Designing a minibinder for a Bifidobacterium Abi family protein

The surface that the binder covers is mostly helical, a stretch of aliphatic and aromatic side chains bordered by arginines and short loops. It belongs to an Abi family protein from Bifidobacterium, and the sequence used may be a single domain.

Target: MANDLSLGQTVWFFQVQSPSVRLAVAESFTGLYADTHDRPRRVTVKRLDRILNRLVFYRNLCAHDERCYCARYDGRSNENVYQAIEDLGYLLDKDDYLKLFRRFSTLVARVACAMPSRSQAVLSAMGVCERELADRAEAILRS

The starting binder has 63 residues, forming a long first helix, a loop and a second helix.

Starting binder: QSEKDIARRLFRRFLREVAEIALKIFAKILLQAVEYQFDNDGSGDITFEVFKELKKEAEDLLQ

A model of the two together, with the target as the first chain:
Amino acid sequence: MANDLSLGQTVWFFQVQSPSVRLAVAESFTGLYADTHDRPRRVTVKRLDRILNRLVFYRNLCAHDERCYCARYDGRSNENVYQAIEDLGYLLDKDDYLKLFRRFSTLVARVACAMPSRSQAVLSAMGVCERELADRAEAILRS
Amino acid sequence: QSEKDIARRLFRRFLREVAEIALKIFAKILLQAVEYQFDNDGSGDITFEVFKELKKEAEDLLQ
């Protein structure tokens, strides 16, 4: 089963499960978060659905060679690529999320260095403020 | 039982794959934005050599 499914198929399979199965998965993520953070945060089925749907949304746009860096999930201005990155903090243990966040931040810094005239408009459209990424990584470490 | 097994397998599947898939998606989004700017660049900020270096660095970060 695992080797036969794409991300979209796995998300669909989760979403067609009974309420009790979906709740059990969300509770497992709630437990993982509580095990690795000082403050507990609840991962509800609704929150899990939204995080997964947003991730699939961006995957699908990029697969079709569309300008996905400026796309908004459901059209709202705060539903940007960066919010999708922030939401993954709910699903990963703290060390894994910090690694992901720092790898993304490194790539952002390289892009900003390589295209100083153009990068800020691109990053702004993604919802990324380069100057705040180091402070955010430190906040993740202390969370 | 069967529902507990399904929930456990889904949770483990998501744990294994979400972080790596997500980083690949976000790196691809950023690299597509760079490529779009390169294709439409009138400023000269982005050369083909710079784009190749950014692509290689993204690949190295993803393993």
């Amino acid at each position: 089963m695992a080797n036969d499914l794409s991300l979209g198929q796995t998300v669909w399979f989760f979403q067609v499960q009974s309420p009790s199965v979906r709740l059990a998965v969300a509770e497992s993520f709630t437990g993982l978060y509580a095990d690795t953070h000082d403050r507990p945060r609840r991962v509800t089925v609704k929150r899990l659905d939204r995080i997964l749907n947003r991730l699939v949304f961006y995957r699908n746009l990029c697969a079709h060679d569309e300008r996905c860096y400026c796309a908004r999930y459901d059209g709202r201005s705060n539903e940007n690529v960066y919010q999708a990155i922030e939401d993954l903090g709910y699903l990963l243990d703290k060390d894994d999320y910090l690694k992901l966040f720092r790898r993304f931040s490194t790539l952002v810094a390289r892009v900003a260095c390589a295209m100083p005239s153009r990068s800020q408009a691109v990053l702004s459209a993604m919802g990324v403020c380069e100057r705040e990424l180091a402070d955010r990584a430190e906040a993740i470490l202390r969370s | 039982q069967s529902e507990k097994d399904i929930a456990r397998r889904l949770f483990r599947r998501f744990l294994r794959e979400v972080a790596e898939i997500a980083l690949k998606i976000f790196a691809k989004i950023l690299l597509q934005a760079v490529e779009y700017q390169f294709d439409n660049d009138g400023s000269g900020d982005i050369t083909f050599e710079v784009f190749k270096e950014l692509k290689k660095e993204a690949e190295d970060l993803l393993q």

All structures and binding effects here are computed, and however plausible, none is measured. Each candidate makes replacements in the baseline, the best binder so far.

Problem. What follows from Val34Phe in the first helix and Leu54Ala in the second?

Solution. The pair is predicted to be tolerated. Phe34 meets target Val111 and Met115 just as valine does, while Ala54 gives up target Arg110 and Val111 and only grazes Ala114. The larger ring finds no new partners, and the baseline stands.

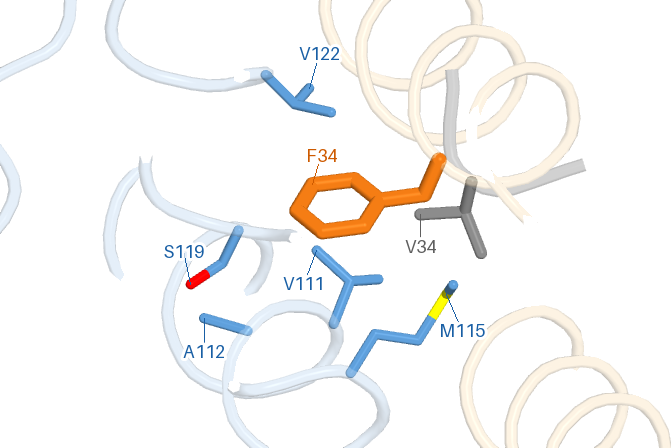
Val34Phe near target Val111 and Met115, with the old side chain gray, the new one orange and target residues blue. Only one of the repeated predictions is pictured each time, with dashes for its possible hydrogen bonds; the text goes by what most predictions agree on, which may be fewer bonds.

Problem. How does the binder fare with Ala27Val and Leu62Tyr, one in each helix?

Solution. It is about level by the score, so neither is kept. Valine turns a faint contact with target Leu107 into proper packing. Tyr62 finds no lasting partner, and binder Leu61 loses its backbone hydrogen bond to target Arg103.

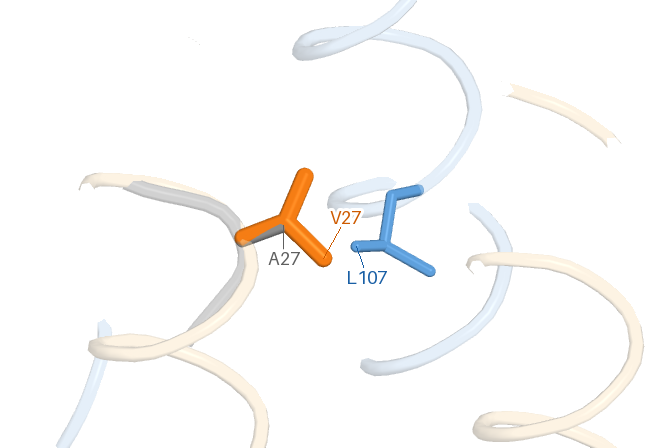
Ala27Val beside target Leu107.

Problem. What happens with Leu23Lys and Phe26Ala, a turn apart in the first helix?

Solution. The change is predicted to be neutral and is set aside. Lys23 lets go of target Arg103 and Phe104. Phe26 fills a hydrophobic pocket of target Leu55, Val81, Ala84, Ile85, Leu88 and Phe104, which alanine hardly reaches. The contacts do not explain why so much lost packing costs so little.

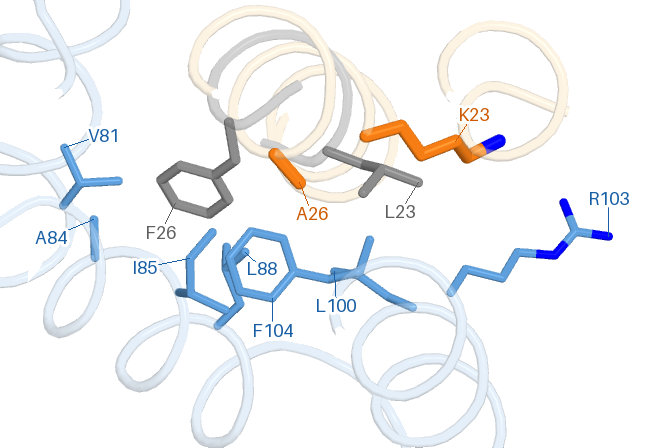
Phe26Ala and Leu23Lys among target Ile85, Leu88, Arg103 and Phe104.

Problem. Do Ala19Leu and Gln37Ile, both in the first helix, alter the prediction?

Solution. They are predicted to be tolerated, without displacing the baseline. Leu19 keeps target Leu92 and extends to Asp96. Ile37 lies against target Met115, Arg118 and Val122 but cannot make glutamine's hydrogen bond to Arg118, which now bonds to binder Ser43.

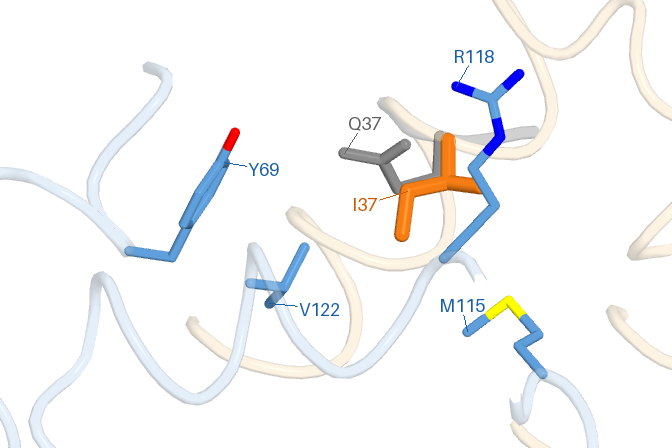
Gln37Ile with target Met115, Arg118 and Val122.

Problem. What about Leu23Ala, with Asp41Leu in the loop?

Solution. This candidate is about as likely to bind, by the model, and is not adopted. Ala23 is too short for target Arg103 and Phe104, and Leu41 forfeits aspartate's salt bridge to target Arg118. Neither interaction appears essential here.

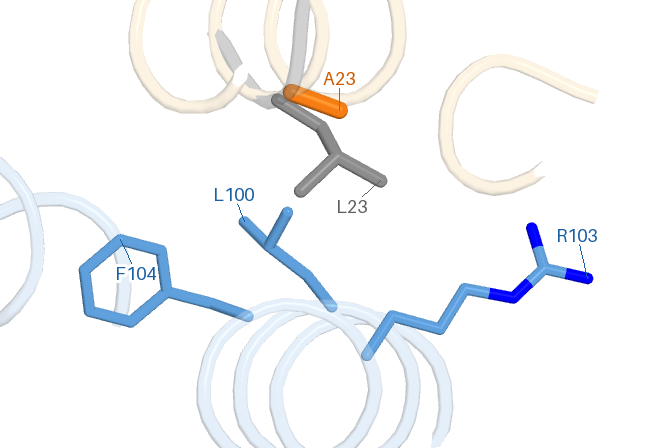
Leu23Ala near target Leu100, Arg103 and Phe104.

Problem. Where do Leu23Phe and the loop replacement Ser43Asn leave the design?

Solution. It is an equally good predicted binder, and the baseline remains. Phe23 adds target Leu100 to leucine's partners, Arg103 and Phe104, while Asn43, like serine, only brushes target Arg118. Position 23 seems indifferent to size.

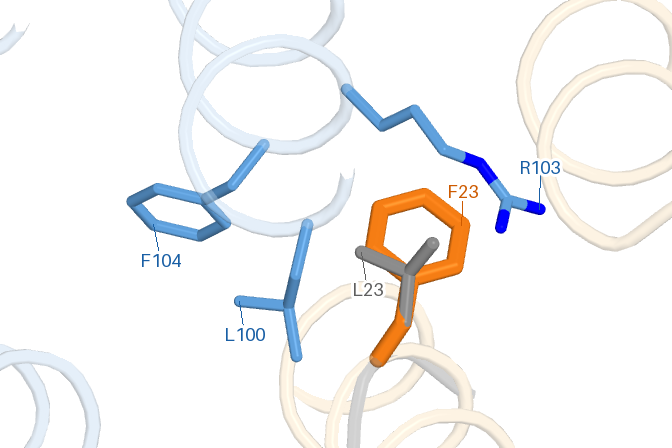
Leu23Phe against target Leu100, Arg103 and Phe104.

Problem. What comes of adding positive charge to the second helix through Glu53Lys and Ala58Arg?

Solution. The effect is predicted to be neutral, and both are dropped. Glu53's faint contact with target Arg110 disappears, as does Ala58's packing against target Leu107. Both long side chains may simply point into solvent.

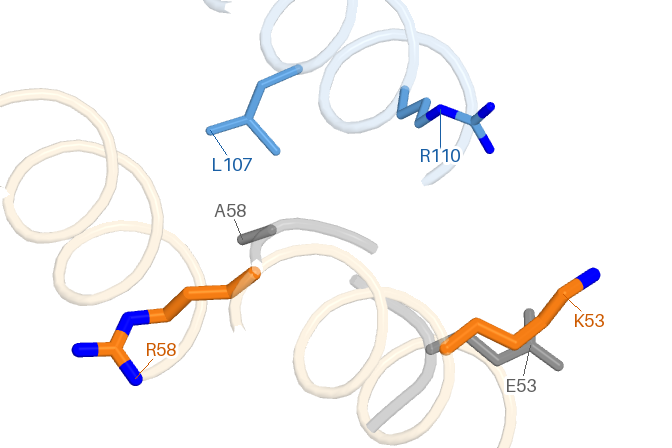
Ala58Arg and Glu53Lys near target Leu107 and Arg110.

Problem. How are Arg13His and Leu30Tyr received in the first helix?

Solution. They are predicted to be tolerated, with no change of baseline. Position 13 trades a hydrogen bond to the backbone of target Ala2 for one to Thr10. Tyr30 keeps target Leu107, leaves Val108, Val111 and Met126, and hydrogen-bonds to Arg110, so polar contact may offset lost hydrophobic packing.

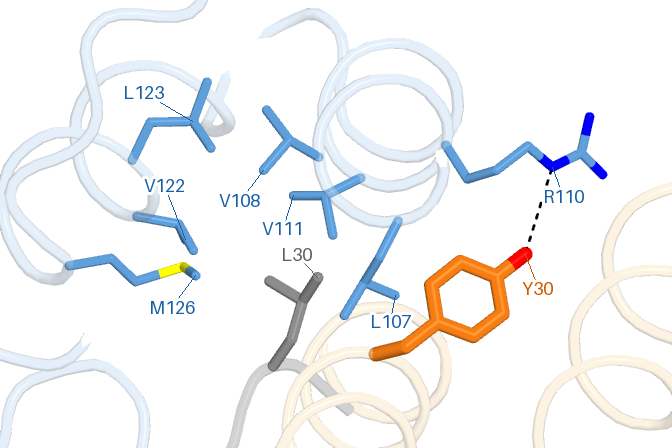
Leu30Tyr among target Leu107, Arg110, Val111 and Met126.

Problem. What is the effect of Gln37Met, with Gln63Leu at the binder's end?

Solution. The candidate is roughly equal by the score and goes no further. Met37 spreads over target Met115, Arg118, Ser119 and Val122 without glutamine's hydrogen bond, while binder Leu30 slips from target Val108 and Val111. Position 63 stays marginal to target Arg103.

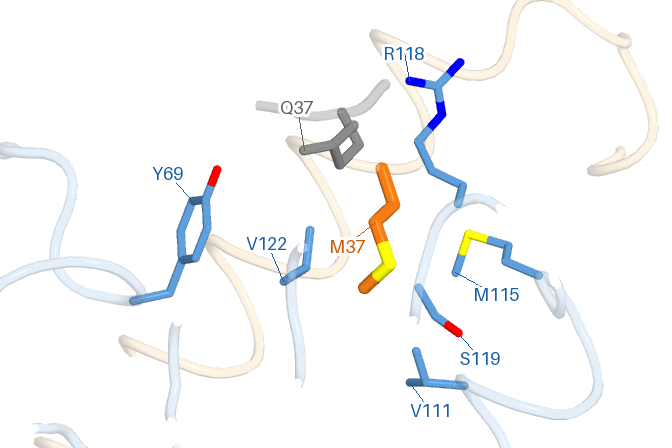
Gln37Met beside target Met115, Arg118, Ser119 and Val122.

Problem. What does Phe26Ala do when its partner is Leu62Val?

Solution. The pair is predicted to be neutral, so the baseline holds. Ala26 retains only target Ile85 and Phe104 from the pocket, and Val62 loses a slight contact with target Arg103. Again the ring proves dispensable in this background.

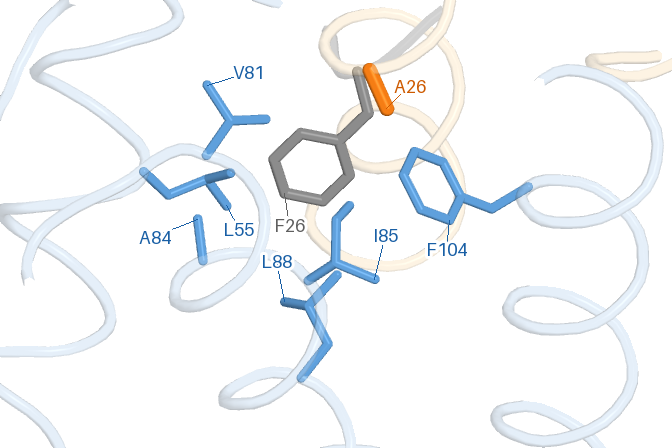
Phe26Ala facing target Leu55, Val81, Ile85, Leu88 and Phe104.

Problem. What does Ala19Leu do alongside Asp45Glu in the loop?

Solution. The combination is predicted to be advantageous and becomes the baseline. Leu19 again spans target Leu92 and Asp96. Glu45 preserves aspartate's hydrogen bonds to target Ser117 and the backbone of Ser117 and Arg118, and its longer chain reaches Pro116. The earlier neutral result with Leu19 hints that glutamate matters, but neither replacement is tested alone.

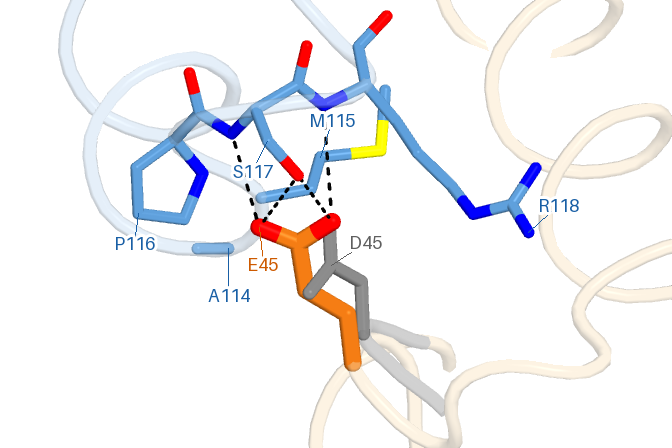
Asp45Glu along target Met115, Pro116, Ser117 and Arg118.

Problem. How does this baseline respond to Phe11Leu and Ile29Lys in the first helix?

Solution. The candidate is a far poorer predicted binder and is discarded. Leu11 keeps target Ser28 and Phe29 but loses Leu32. Lys29 loses target Tyr58 and sits among Cys62, Cys68, Tyr69 and Val81. Burying a charge in that largely nonpolar pocket is probably costly, though the smaller residue at 11 may share the blame.

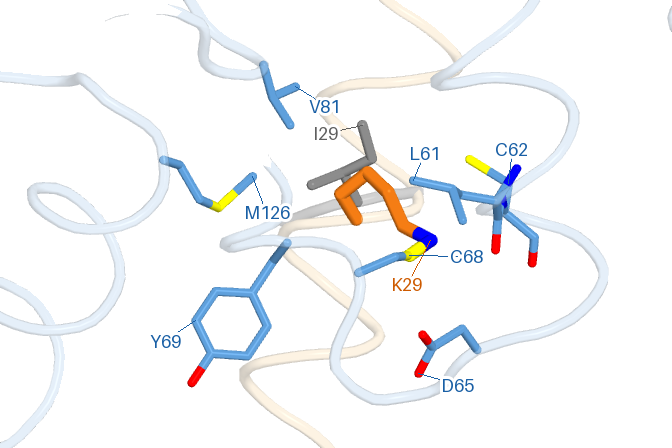
Ile29Lys among target Cys62, Cys68, Tyr69 and Val81.

Problem. What results from Arg13Met in the first helix and Glu45Ile in the loop?

Solution. They are predicted to be deleterious, and the baseline stays. Met13 rests against target Thr10 as arginine does. Ile45 touches only target Arg118, losing Met115, Pro116 and glutamate's hydrogen bonds. The missing carboxylate is the likelier cause, since a hydrocarbon side chain cannot accept bonds from backbone amides.

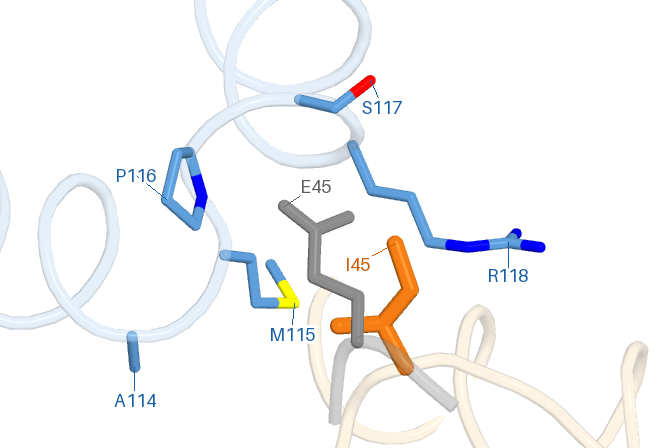
Glu45Ile near target Met115, Pro116, Ser117 and Arg118.

Problem. What if one helix gains an acid through Ala22Glu and the other loses one through Glu57Leu?

Solution. The candidate is less likely to bind, by the model, and is not kept. Where alanine only skims target Leu88 and Leu100, Glu22 presses against Leu55 and Leu88, plausibly poor company for a charge. Leu57 stays against target Arg110 without the salt bridge. Either change could contribute.

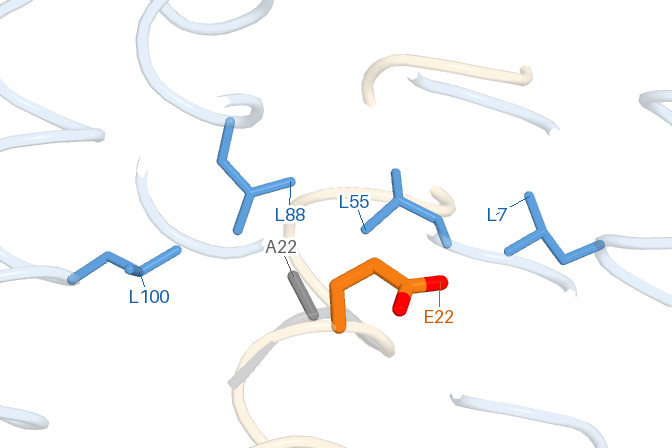
Ala22Glu beside target Leu55, Leu88 and Leu100.

Problem. How do Glu17Arg and Phe26Leu compare with the baseline?

Solution. Together they are inferior by the score and are left behind. Arg17 abandons glutamate's contact with target Leu7 and hydrogen bond to Thr10. Leu26 holds only target Ile85 and Phe104, and binder Leu23 leaves target Arg103 and Phe104. Since alanine at 26 is tolerated in the earlier baseline, position 17 may be responsible.

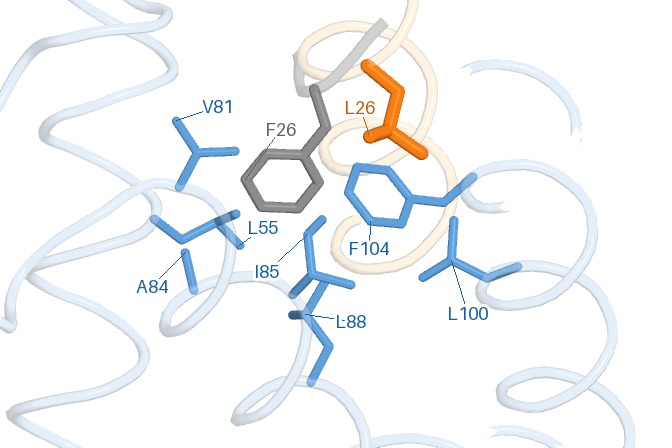
Phe26Leu facing target Leu55, Ile85, Leu88 and Phe104.

Problem. What do Ala7Ile and Phe26Gly bring to the first helix?

Solution. They are predicted to be damaging, and neither carries forward. Ile7 adds target Val21 and Val25 to alanine's contact with Ala24, but binder Glu3 loses its hydrogen bonds to target Ser18 and Ser20. Gly26 leaves the pocket almost empty. Unlike alanine, glycine may also loosen the helix, though the two effects cannot be separated.

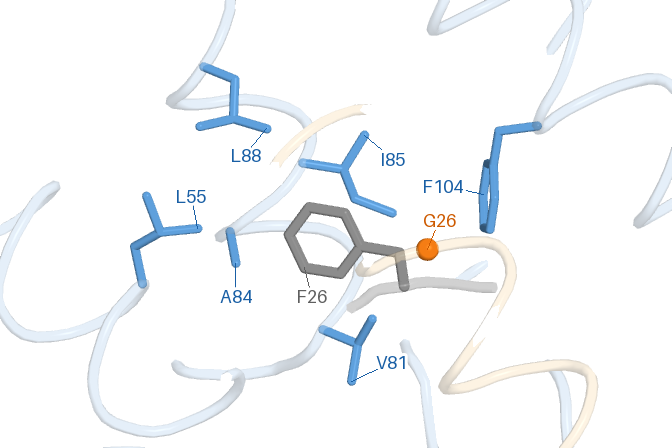
Phe26Gly opposite target Ile85, Leu88 and Phe104.

Problem. What becomes of the complex with Phe14Pro and Phe26His in that same helix?

Solution. It is far inferior by the score, so the baseline continues. The model cannot place this binder reliably, leaving no new contacts to read. Phe14 normally nestles among target Thr10, Val11, Phe14, Val25, Phe29 and Leu52. Proline removes that ring and probably disrupts the helix, while histidine may be too polar for the other pocket.

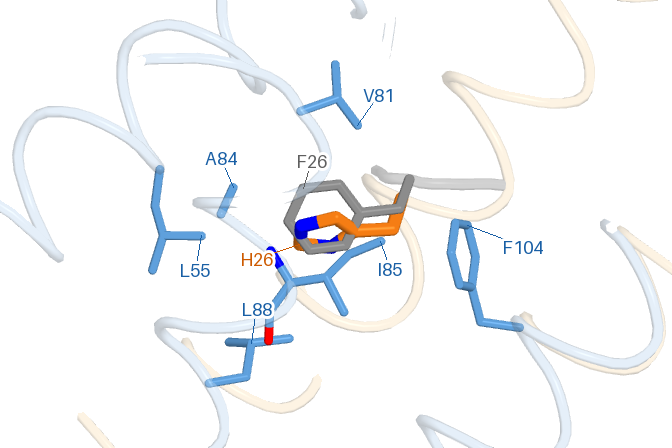
Phe26His with target Leu55, Val81, Ile85, Leu88 and Phe104.

Problem. What is the outcome of Val18Ile in the first helix and Glu57Gln in the second?

Solution. The pair is predicted to be beneficial and becomes the baseline. Ile18 adds target Leu91 to valine's partners, Leu88 and Leu92. Gln57 remains against target Arg110 without a salt bridge, so that bridge appears unnecessary. Fuller packing among the leucines is a plausible cause, although neither replacement is isolated.

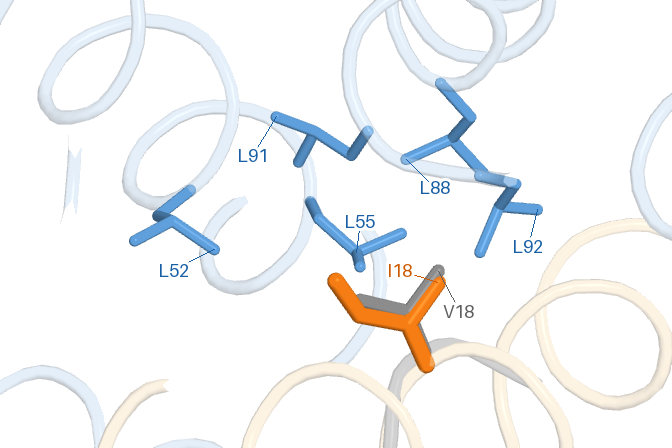
Val18Ile against target Leu88, Leu91 and Leu92.

This last baseline is the best design overall. It carries Val18Ile, Ala19Leu, Asp45Glu and Glu57Gln, is a better predicted binder than the start, and has a confidently modelled interface.

Final binder: QSEKDIARRLFRRFLREILEIALKIFAKILLQAVEYQFDNDGSGEITFEVFKELKKQAEDLLQ

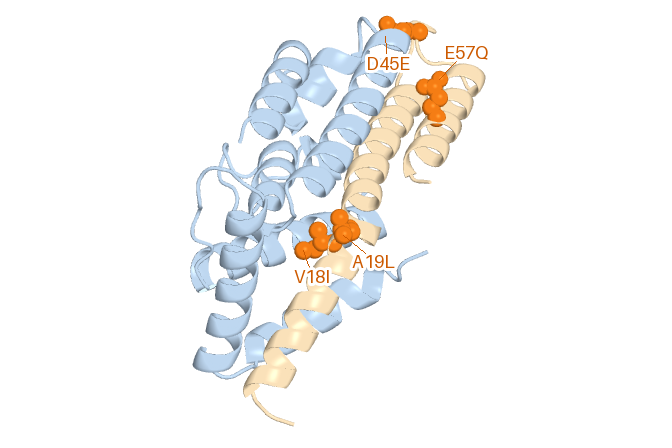
The final complex, with the target pale blue, the binder pale orange and side chains that differ from the start as orange spheres.

What, then, does this target want? The predictions favor an unbroken first helix with a hydrophobic face: aromatic rings at binder positions 11 and 14 around target Phe29, isoleucine and leucine at 18 and 19 by target Leu92, and isoleucine at 29 against target Tyr58 and Tyr69. Binder Phe26 fills a broad pocket, although alanine is tolerated there in the starting background.

At the edges, the predictions favor glutamate at binder position 45, bonding to the backbone of target Ser117 and Arg118, and keeping binder Glu17 near target Thr10. Binder positions 23 and 37 accept varied side chains, and the salt bridges from 41 and 57 appear optional.

The changes to avoid, each inferred from paired replacements, are charges at binder positions 22 and 29, arginine at 17, a hydrophobic residue at 45, and proline or glycine within the long helix.